# Reading an Antibody Interface with Phosphoribosyl-ATP Pyrophosphatase

A lone arginine stands on a largely helical surface, rich in glutamates and aspartates and interspersed with hydrophobic side chains. This is our site on the target, phosphoribosyl-ATP pyrophosphatase from *Sediminitomix flava*.

Target sequence: MMEKNFAFSAQEGFRGAILQNYKTKQLLGIIYIAIDSLEELTLGQDIPVSANEKGKLIKIHHHNSQDSILLEVDSTSESTFEKEVNEKAGFIDYLSEIIADRKKADPSSSYTSSLFAKGINKVAQKVGEEAVEIVIEAKDDNKDLFMGEAADLLYHYLVLLEAKDYKLHEVIEVLEARHK

Starting antibody Fv: VH: QVQLVQSGAEVKKPGSSVKVSCKASGGFFSIKNISWVRQAPGQGLEWMGWINTNLGKTNYAQKFQGRVIITADESSNTAYMELNSLKSEDTAVYYCAKGPSVIGFGPKPIGGGYIYIWGQGTMVTVSS VL: DIVLTQTPLSLPVSLGDQASISCRSSQSLLHSDGNTYLHWYLQKPGQSPKLLIYKVSNRYSGVPDRFSGSGSGTDFTLKISRVEAEDLGVYFCSQSLQYGPITFGAGTKLELK

The predicted pose of the binder on its target:
Amino acid sequence: MMEKNFAFSAQEGFRGAILQNYKTKQLLGIIYIAIDSLEELTLGQDIPVSANEKGKLIKIHHHNSQDSILLEVDSTSESTFEKEVNEKAGFIDYLSEIIADRKKADPSSSYTSSLFAKGINKVAQKVGEEAVEIVIEAKDDNKDLFMGEAADLLYHYLVLLEAKDYKLHEVIEVLEARHK
Amino acid sequence: QVQLVQSGAEVKKPGSSVKVSCKASGGFFSIKNISWVRQAPGQGLEWMGWINTNLGKTNYAQKFQGRVIITADESSNTAYMELNSLKSEDTAVYYCAKGPSVIGFGPKPIGGGYIYIWGQGTMVTVSS
Amino acid sequence: DIVLTQTPLSLPVSLGDQASISCRSSQSLLHSDGNTYLHWYLQKPGQSPKLLIYKVSNRYSGVPDRFSGSGSGTDFTLKISRVEAEDLGVYFCSQSLQYGPITFGAGTKLELK
């Protein structure tokens, strides 16, 4: 039985670019950019994401072999990939970067910045408070209240990691090692 | 279950102040989002202001700006509403009311959430 | 401030009737987060208000399914499919679109004919 091959060979004069949502990290699709246009990409530029949608270019990543490119864009466009490969879990990585920025910021500029200024004991206290609140909501039937407390717990957990100068991937590595 | 238990009824003279307490019980950290709402006899509901202890913020209705002070004591799990320069038109039942936790992490304002727990109310009567 | 206009202000009914209460907002209550921040409360005589419906159509825990909410944008409706004696009291719509101020409708008194 002959297998149908989808070979995305570089068309002469074009290079494939993978589009990624810069917040959710969802893969939005693939576009093909003329090589002449590729060299002129600038941050903040409008990039076509679909037939009717554009996104602002936020970041450019080059492949190690330099035969492809990854473009992070600010876009509201839906992905062209299957739902299973496009879950929004990558938003946690974006949120971790925002929290790191707020650690450096003026304490008056945000709740998170003020929380870092109050110190590790306050941050740890907030994690404990949210953990108790989610346990309380788990005993109730209101999904909206539960999800609010779950989001608060997750957020303060990420703040605690940053307060310790630890990264989320270090926790994931522990879980990964235990899976087997 | 979380309950909000308010201080007892008060009778005040015009020009004085009143401070109503609202103690949350049945939970460990339940004063995170407390509104104060009043109801004059035979009248509707009027929001006075709000405190969010996670945000460290208060917000007051324009009508009460400068006369109302809303505070919280996390160690006693108690919120307070103080209304100054009382007038006869301030005669009302005063409710504390809890909404869901609302912490904004982005640049855009978040929705305020609904109220799902009400205190029993505190009657404040202002008369000479 | 966002003004909420309830109609009617008084709604006489017989037990078993269907009842319908309207709430109109001076501006859209749709938030950029996709939620619509319109809620319904019932205040029975001598009691504190209690939450019935949050975010237009969601029944709070313990609220009978004879209560339903609907609407979008600026126009909202609370319906009671079959009024029971325990449903008598004053119904308030309320909005919480921004993080303050919260506003309320004037109330609708549901009472026996």
């Amino acid at each position: 039985m002959m297998e149908k091959n989808f070979a995305f060979s570089a068309q002469e004069g074009f290079r494939g670019a993978i589009l990624q949502n810069y917040k959710t990290k969802q893969l939005l699709g693939i576009i093909y950019i003329a090589i002449d246009s590729l060299e002129e990409l600038t941050l903040g530029q409008d990039i076509p994401v679909s037939a009717n949608e554009k996104g602002k270019l936020i970041k450019i990543h080059h492949h190690n072999s330099q035969d492809s490119i990854l473009l992070e864009v600010d876009s509201t466009s839906e992905s062209t990939f299957e739902k299973e490969v496009n879950e929004k879990a990558g938003f946690i990585d974006y949120l971790s970067e925002i929290i790191a920025d707020r650690k450096k910021a003026d304490p008056s500029s945000s709740y998170t910045s003020s929380l870092f200024a109050k110190g590790i004991n306050k941050v740890a206290q907030k994690v404990g408070e949210e953990a108790v609140e989610i346990v309380i909501e788990a005993k109730d039937d209101n999904k909206d209240l539960f999800m609010g407390e779950a989001a608060d717990l997750l957020y303060h957990y990420l703040v605690l990691l940053e307060a310790k100068d630890y990264k989320l991937h270090e926790v994931i590595e522990v879980l990964e090692a235990r899976h087997k | 279950q979380v309950q909000l238990v308010q201080s007892g009824a008060e009778v005040k003279k015009p020009g004085s102040s009143v401070k109503v307490s609202c103690k949350a019980s049945g939970g460990f950290f339940s004063i995170k989002n407390i509104s104060w709402v009043r109801q004059a006899p035979g009248q509707g509901l009027e929001w006075m202001g709000w405190i969010n202890t996670n945000l460290g913020k208060t917000n007051y209705a324009q009508k009460f700006q400068g006369r109302v002070i809303i505070t919280a004591d996390e160690s006693s799990n108690t919120a307070y509403m103080e209304l100054n320069s009382l007038k006869s038109e301030d005669t009302a039942v005063y409710y504390c009311a809890k909404g869901p936790s609302v912490i904004g992490f982005g640049p855009k304002p978040i929705g305020g959430g609904y109220i799902y727990i009400w205190g029993q109310g505190t009657m404040v009567t202002v008369s000479s | 401030d966002i003004v909420l206009t309830q109609t009617p202000l008084s709604l006489p009914v017989s037990l078993g009737d269907q009842a319908s209460i309207s709430c109109r907002s001076s501006q859209s209550l749709l938030h950029s987060d996709g939620n619509t921040y319109l809620h319904w409360y019932l205040q029975k005589p001598g009691q504190s208000p209690k939450l019935l419906i949050y975010k237009v159509s969601n029944r709070y825990s313990g609220v009978p399914d004879r209560f339903s909410g609907s609407g979008s944008g600026t126009d909202f409706t609370l319906k009671i499919s079959r009024v029971e004696a325990e449903d008598l009291g004053v119904y308030f719509c309320s909005q919480s679109l921004q993080y303050g101020p919260i506003t309320f409708g004037a109330g609708t008194k549901l009472e026996l004919k």

All structures and outcomes here come from computed predictions of the interface, not from binding measurements. Binder residues are marked VH or VL and numbered sequentially along each chain. Each mutant is built on, and compared with, the best design so far: the incumbent.

## Mutant 1

Q: VH Phe29 rests on target Glu133, as does VH Lys32, which salt-bridges target Glu130 and Glu149. VH Phe105 meets target Tyr155 and hydrogen-bonds Arg102 through its backbone, while VH Tyr116 covers target Leu145. What follows from VH p.Phe29Leu, p.Lys32Arg, p.Phe105Ile and p.Tyr116Asp?

A: The set is predicted to be deleterious, and no reliable pose emerges. A carboxylate beside a leucine is one plausible cost, but no swap is isolated.

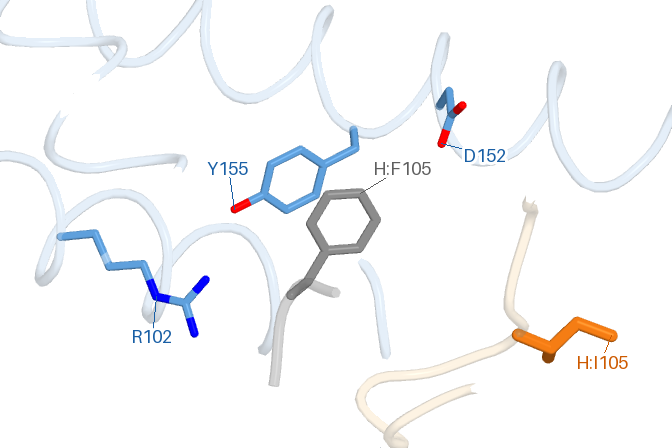
VH p.Phe105Ile, overlaid on the incumbent's pose, with the old side chain gray, the new one orange, and target Arg102, Asp152 and Tyr155 blue. In every panel, a dashed line is a polar contact in that particular model; the discussion ignores those that don't recur across predictions.

## Mutant 2

Q: VH Phe28 lies against target Val132, and VL Tyr99 has no consistent partner. What do VH p.Phe28Lys and VL p.Tyr99Gly do?

A: They are predicted to be neutral, so the incumbent stays. VH Lys28 still contacts target Val132, suggesting that its methylenes can stand in for the ring. Elsewhere, VH Tyr114 loses its hydrogen bond to target Asn142.

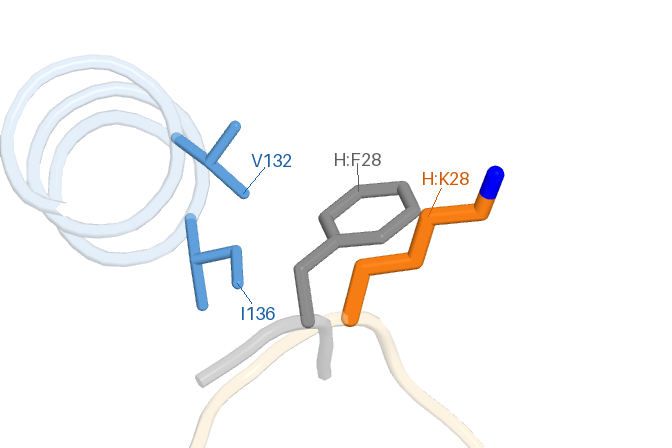
VH p.Phe28Lys beside target Val132 and Ile136.

## Mutant 3

Q: In CDR-H3, VH Pro100 touches target Leu145, VH Ser101 hydrogen-bonds target Asp152, and VH Phe105 meets target Arg102 and Tyr155. VH Tyr114 hydrogen-bonds target Asn142 and Asp144. How do VH p.Pro100Leu, p.Ser101His, p.Phe105Met and p.Tyr114Phe fare?

A: The prediction is deleterious, with the new contacts uncertain. Removing hydroxyls may cost hydrogen bonds, and replacing proline may loosen the loop.

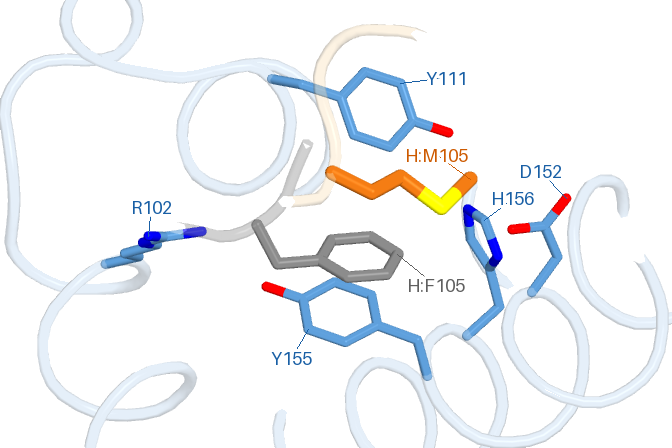
VH p.Phe105Met among target Arg102, Tyr111, Asp152, Tyr155 and His156.

## Mutant 4

Q: VH Phe28, Phe29, Phe105 and Tyr116 sit against target Val132, Glu133, Tyr155 and Leu145, respectively. What happens with VH p.Phe28Thr, p.Phe29Ile, p.Phe105Asp and p.Tyr116Phe?

A: Together they are predicted to be deleterious. The binder cannot be placed reliably, so repulsion between the new aspartate and nearby target Asp152 is only a possibility.

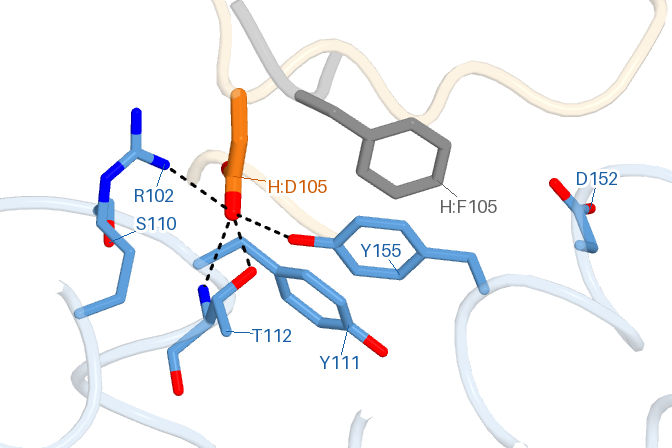
VH p.Phe105Asp with target residues including Arg102, Tyr111, Asp152 and Tyr155.

## Mutant 5

Q: VH Phe29 leans on target Glu133, which VH Ser30 only grazes. VH Gly106 brushes target Arg102, and VH Tyr114 engages target Asn142, Asp144 and Leu145. What of VH p.Phe29Val, p.Ser30Leu, p.Gly106Ala and p.Tyr114Phe?

A: This mutant is predicted to be deleterious and has no dependable pose. Like mutant 3, it lacks the VH Tyr114 hydroxyl, a possible shared cause, though other swaps accompany it both times.

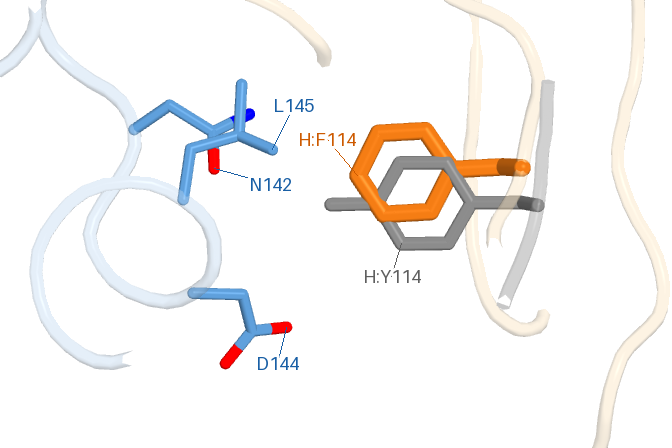
VH p.Tyr114Phe facing target Asn142, Asp144 and Leu145.

## Mutant 6

Q: VH Tyr114, VH Tyr116 and VL Tyr54 together cover target Asn142, Asp144 and Leu145, while VH Phe29 contacts target Glu133. Where do VH p.Phe29Leu, p.Tyr114Pro and p.Tyr116Asn lead, combined with VL p.Tyr54Arg?

A: The predicted effect is strongly deleterious. No trustworthy geometry results, but removing the tyrosine cluster probably sacrifices both ring packing and hydrogen bonding along this stretch.

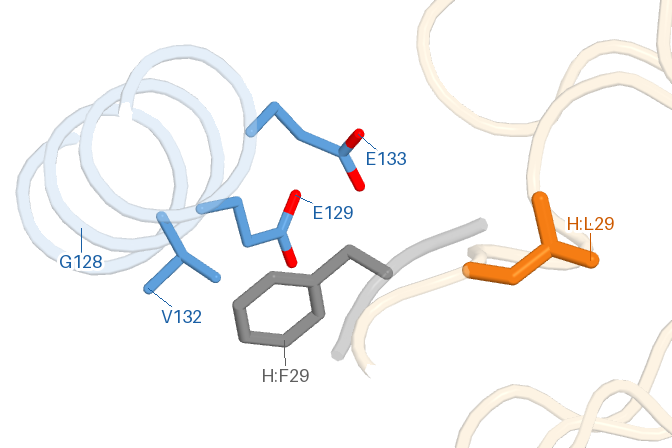
VH p.Phe29Leu, overlaid on the incumbent's pose near target Gly128, Glu129, Val132 and Glu133.

## Mutant 7

Q: VH Leu55 skims target Tyr111, and VH Ile103 presses against target Tyr111 and Asp152. VH Tyr116 covers target Leu145, and VL Tyr54 hydrogen-bonds target Asn142. What would you expect from VH p.Leu55Phe, p.Ile103Val and p.Tyr116Asp with VL p.Tyr54Asn?

A: These swaps are predicted to be deleterious, leaving the pose unresolved. The shorter valine may fill less space, and aspartate at VH 116 again seems a poor partner for leucine.

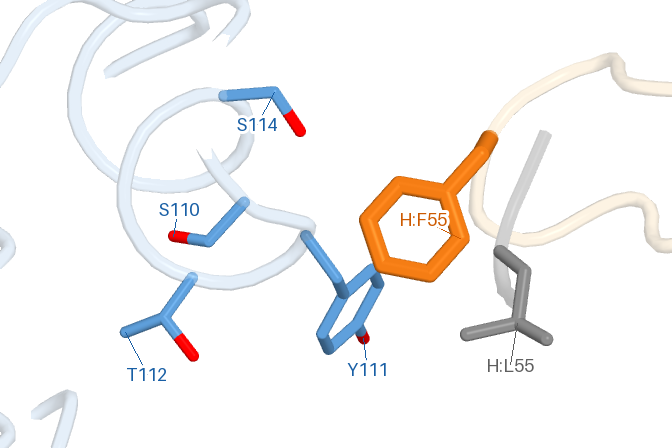
VH p.Leu55Phe, overlaid on the incumbent's pose beside target Ser110, Tyr111, Thr112 and Ser114.

## Mutant 8

Q: VH Phe28 contacts target Val132, and VH Phe105 contacts target Arg102 and Tyr155. How does the interface respond to VH p.Phe28Arg and p.Phe105Thr?

A: The pair is predicted to be neutral and is not carried forward. VH Arg28 keeps target Val132. VH Thr105 retains target Tyr155 and the backbone bond to Arg102, and also touches Leu95. VL Ser61 gains a hydrogen bond to target Asp141, VH Tyr114 loses its bond to target Asn142, and VH Glu74 no longer lies near target Glu129. Neither ring appears essential, and a backbone bond needs no particular side chain.

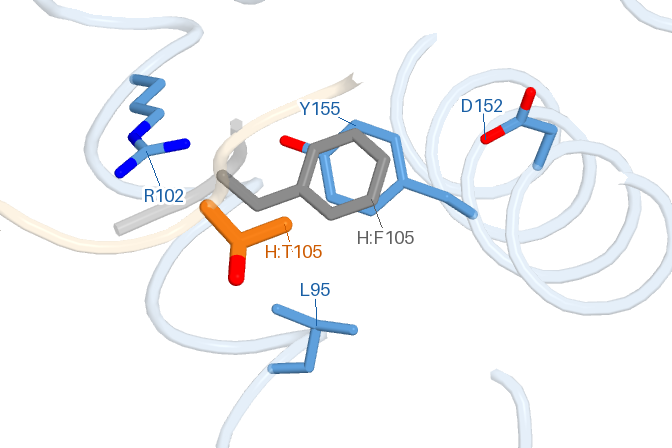
VH p.Phe105Thr with target Leu95, Arg102, Asp152 and Tyr155.

## Mutant 9

Q: VH Asn54 hydrogen-bonds target Lys126, and VL Tyr54 does likewise with target Asn142. VH Phe28 and Tyr116 rest on target Val132 and Leu145. What comes of VH p.Phe28Met, p.Asn54Arg and p.Tyr116Val plus VL p.Tyr54Arg?

A: The combination is predicted to be deleterious, without a credible pose. Arginine at VH 54 would replace a hydrogen-bond acceptor with a positive charge near a lysine, although the lost tyrosines could matter as much.

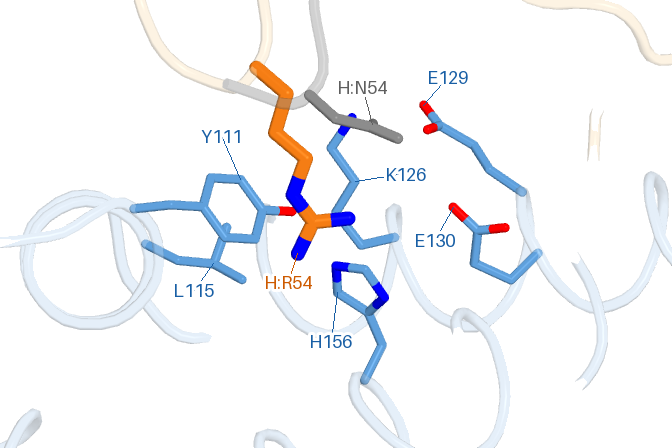
VH p.Asn54Arg, overlaid on the incumbent's pose with target residues including Tyr111, Lys126, Glu129 and Glu130.

## Mutant 10

Q: VH Lys32 pairs with target Glu130 and Glu149, and VH Asn54 bonds to target Lys126. What do VH p.Lys32Arg and p.Asn54Arg do on their own?

A: Even on this acidic surface, they are predicted to be deleterious. Their contacts cannot be assigned, but local fit may outweigh net charge: arginine is bulkier than either original residue, and target Lys126 could repel it.

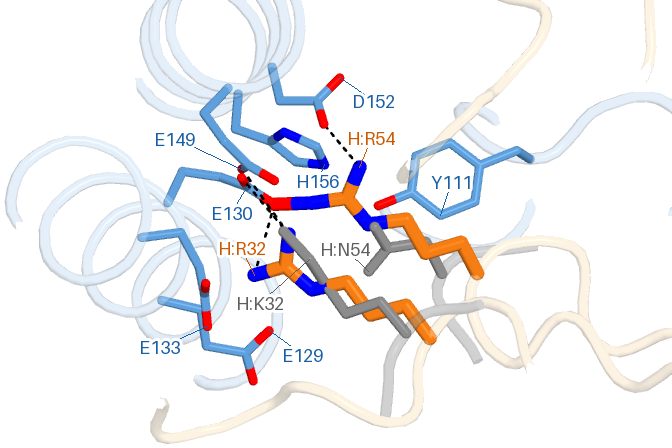
VH p.Lys32Arg and p.Asn54Arg with target residues including Glu129, Glu130, Glu133 and Glu149.

## Mutant 11

Q: VH Tyr116 lies on target Leu145, and VL Lys55 forms a salt bridge with target Asp144. How about VH p.Tyr116Phe with VL p.Lys55His?

A: The prediction is strongly deleterious, and the pose is uncertain. Histidine is shorter than lysine and mostly uncharged, so a lost salt bridge is the likelier explanation, though the missing tyrosine hydroxyl may contribute.

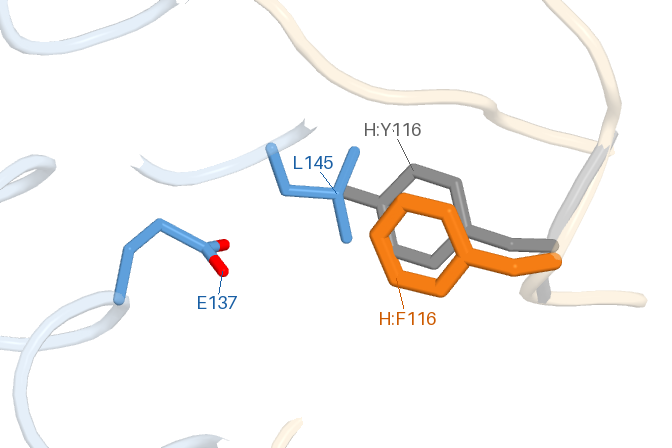
VH p.Tyr116Phe, overlaid on the incumbent's pose near target Glu137 and Leu145.

## Mutant 12

Q: VH Phe28, Phe29 and Phe105 touch target Val132, Glu133 and Tyr155, while VH Ser101 hydrogen-bonds target Asp152. What results from VH p.Phe28Lys, p.Phe29Leu, p.Ser101Val and p.Phe105Val?

A: A deleterious effect is predicted, with no settled pose. Because VH 28 tolerates lysine and VH 105 tolerates the similarly shaped threonine in other mutants, suspicion falls more on losing the VH Phe29 ring or the VH Ser101 hydroxyl.

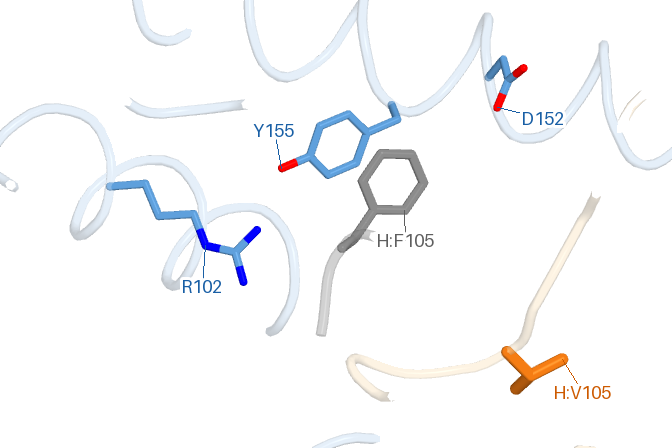
VH p.Phe105Val, overlaid on the incumbent's pose beside target Arg102, Asp152 and Tyr155.

## Mutant 13

Q: VH Ser30 grazes target Glu133, VH Ile103 contacts target Tyr111 and Asp152, and VH Gly104 has no stable partner. VL Ser61 hydrogen-bonds target Asp140. What follows from VH p.Ser30Lys, p.Ile103Tyr and p.Gly104Pro with VL p.Ser61Glu?

A: The set is predicted to be beneficial, and all four swaps enter the new incumbent. VH Tyr103 keeps the old contacts, reaches target His156 and hydrogen-bonds Glu130. VH Pro104 settles on target Tyr111, and VH Phe105 gains target Tyr111 and Asp152. VH Lys30 and Lys32 both salt-bridge target Glu129.

There are apparent costs: VL Glu61 sits against the like-charged target Asp140, and VH Lys32 loses target Glu149. VH Glu74 gives up its bridge to target Lys122, though it also escapes Glu129. Fuller packing, perhaps with a stiffer CDR-H3, may outweigh these losses, but no single swap can take the credit.

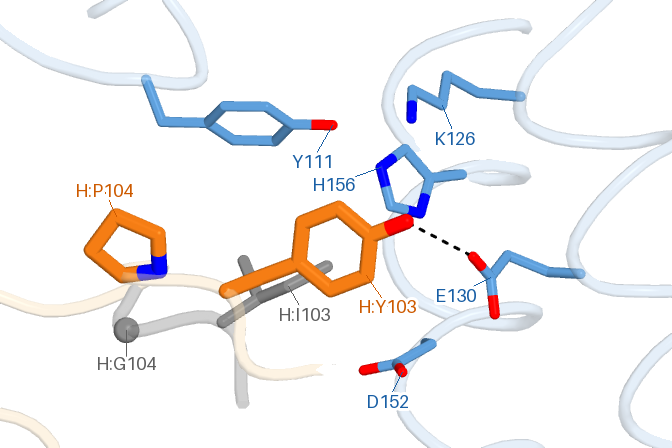
VH p.Ile103Tyr and p.Gly104Pro among target Tyr111, Lys126, Glu130, Asp152 and His156.

## Mutant 14

Q: VH Phe29 now rests on target Ile136, and VH Leu55 on target Tyr111. VH Tyr114 and VL Tyr54 still engage target Asn142 and Asp144. How do VH p.Phe29Ser, p.Leu55Tyr and p.Tyr114Ser fare alongside VL p.Tyr54Arg?

A: They are predicted to be strongly deleterious, so the incumbent holds. No reliable pose is available, but mutant 6 removes these same tyrosines with a similar result, suggesting that they help anchor the binder.

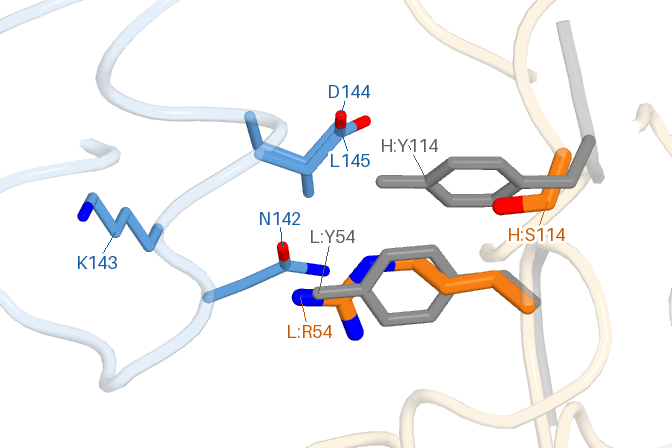
VL p.Tyr54Arg and VH p.Tyr114Ser, overlaid on the incumbent's pose with target Asn142, Lys143, Asp144 and Leu145.

## Mutant 15

Q: VH Gly27 makes no lasting contact, and VH Gly106 only brushes target Arg102. What do VH p.Gly27Gln and p.Gly106Phe do?

A: The pair is predicted to be strongly beneficial, and both swaps are kept. VH Phe106 lies against target Leu95, VH Gln27 just reaches target Val132, and VH Lys30 loses its bridge to target Glu129. New hydrophobic packing, probably beyond the reach of mutant 5's alanine, is a plausible reason, although the swaps are not tested separately.

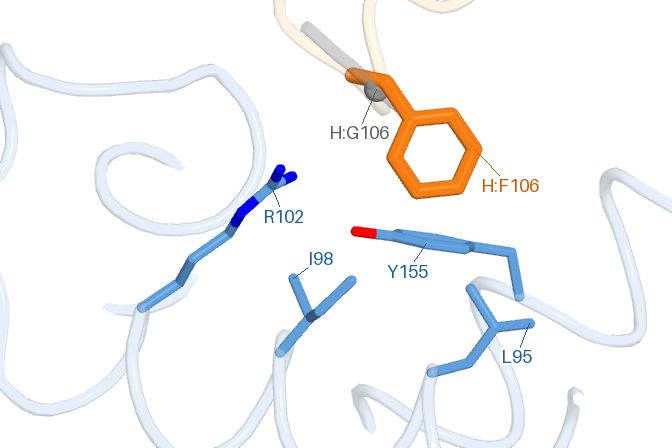
VH p.Gly106Phe with target Leu95, Ile98, Arg102 and Tyr155.

## What the target asks of a binder

Mutant 15 is the best design overall, predicted to be far better than the start, with a moderately confident interface. It carries VH p.Gly27Gln, p.Ser30Lys, p.Ile103Tyr, p.Gly104Pro and p.Gly106Phe, plus VL p.Ser61Glu.

Final sequence: VH: QVQLVQSGAEVKKPGSSVKVSCKASGQFFKIKNISWVRQAPGQGLEWMGWINTNLGKTNYAQKFQGRVIITADESSNTAYMELNSLKSEDTAVYYCAKGPSVYPFFPKPIGGGYIYIWGQGTMVTVSS VL: DIVLTQTPLSLPVSLGDQASISCRSSQSLLHSDGNTYLHWYLQKPGQSPKLLIYKVSNRYEGVPDRFSGSGSGTDFTLKISRVEAEDLGVYFCSQSLQYGPITFGAGTKLELK

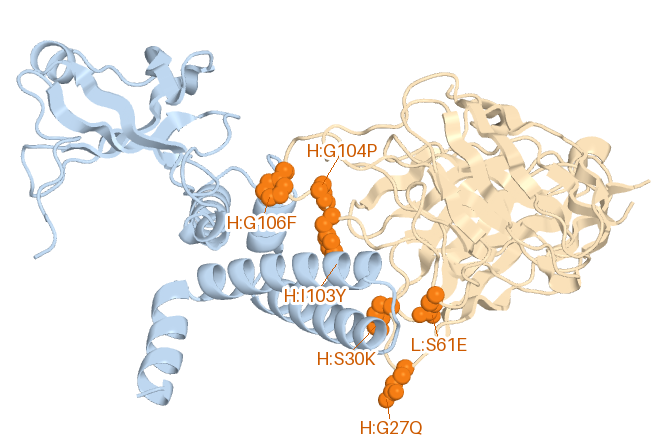
The final complex, with the target pale blue, the binder pale orange and side chains that differ from the start as orange spheres.

The predictions favor a ring-rich CDR-H3: tyrosine at VH 103 for target Tyr111, Glu130 and His156, proline at VH 104 for target Tyr111, and phenylalanine at VH 106 for target Leu95. They also favor keeping VH Tyr114, VH Tyr116, VL Tyr54 and VL Lys55 around target Asn142, Asp144 and Leu145. VH Lys32 supplies a positive charge for target Glu129, Glu130 and Glu133, and VH Asn54 an acceptor for target Lys126. VH 28 accepts lysine or arginine, and VH 105 accepts threonine.

With the caveat that every swap comes in company, the predictions argue against replacing VH Phe29 with smaller residues, placing arginines at VH 32 and 54, removing the VL Lys55 charge, or dismantling the tyrosine cluster.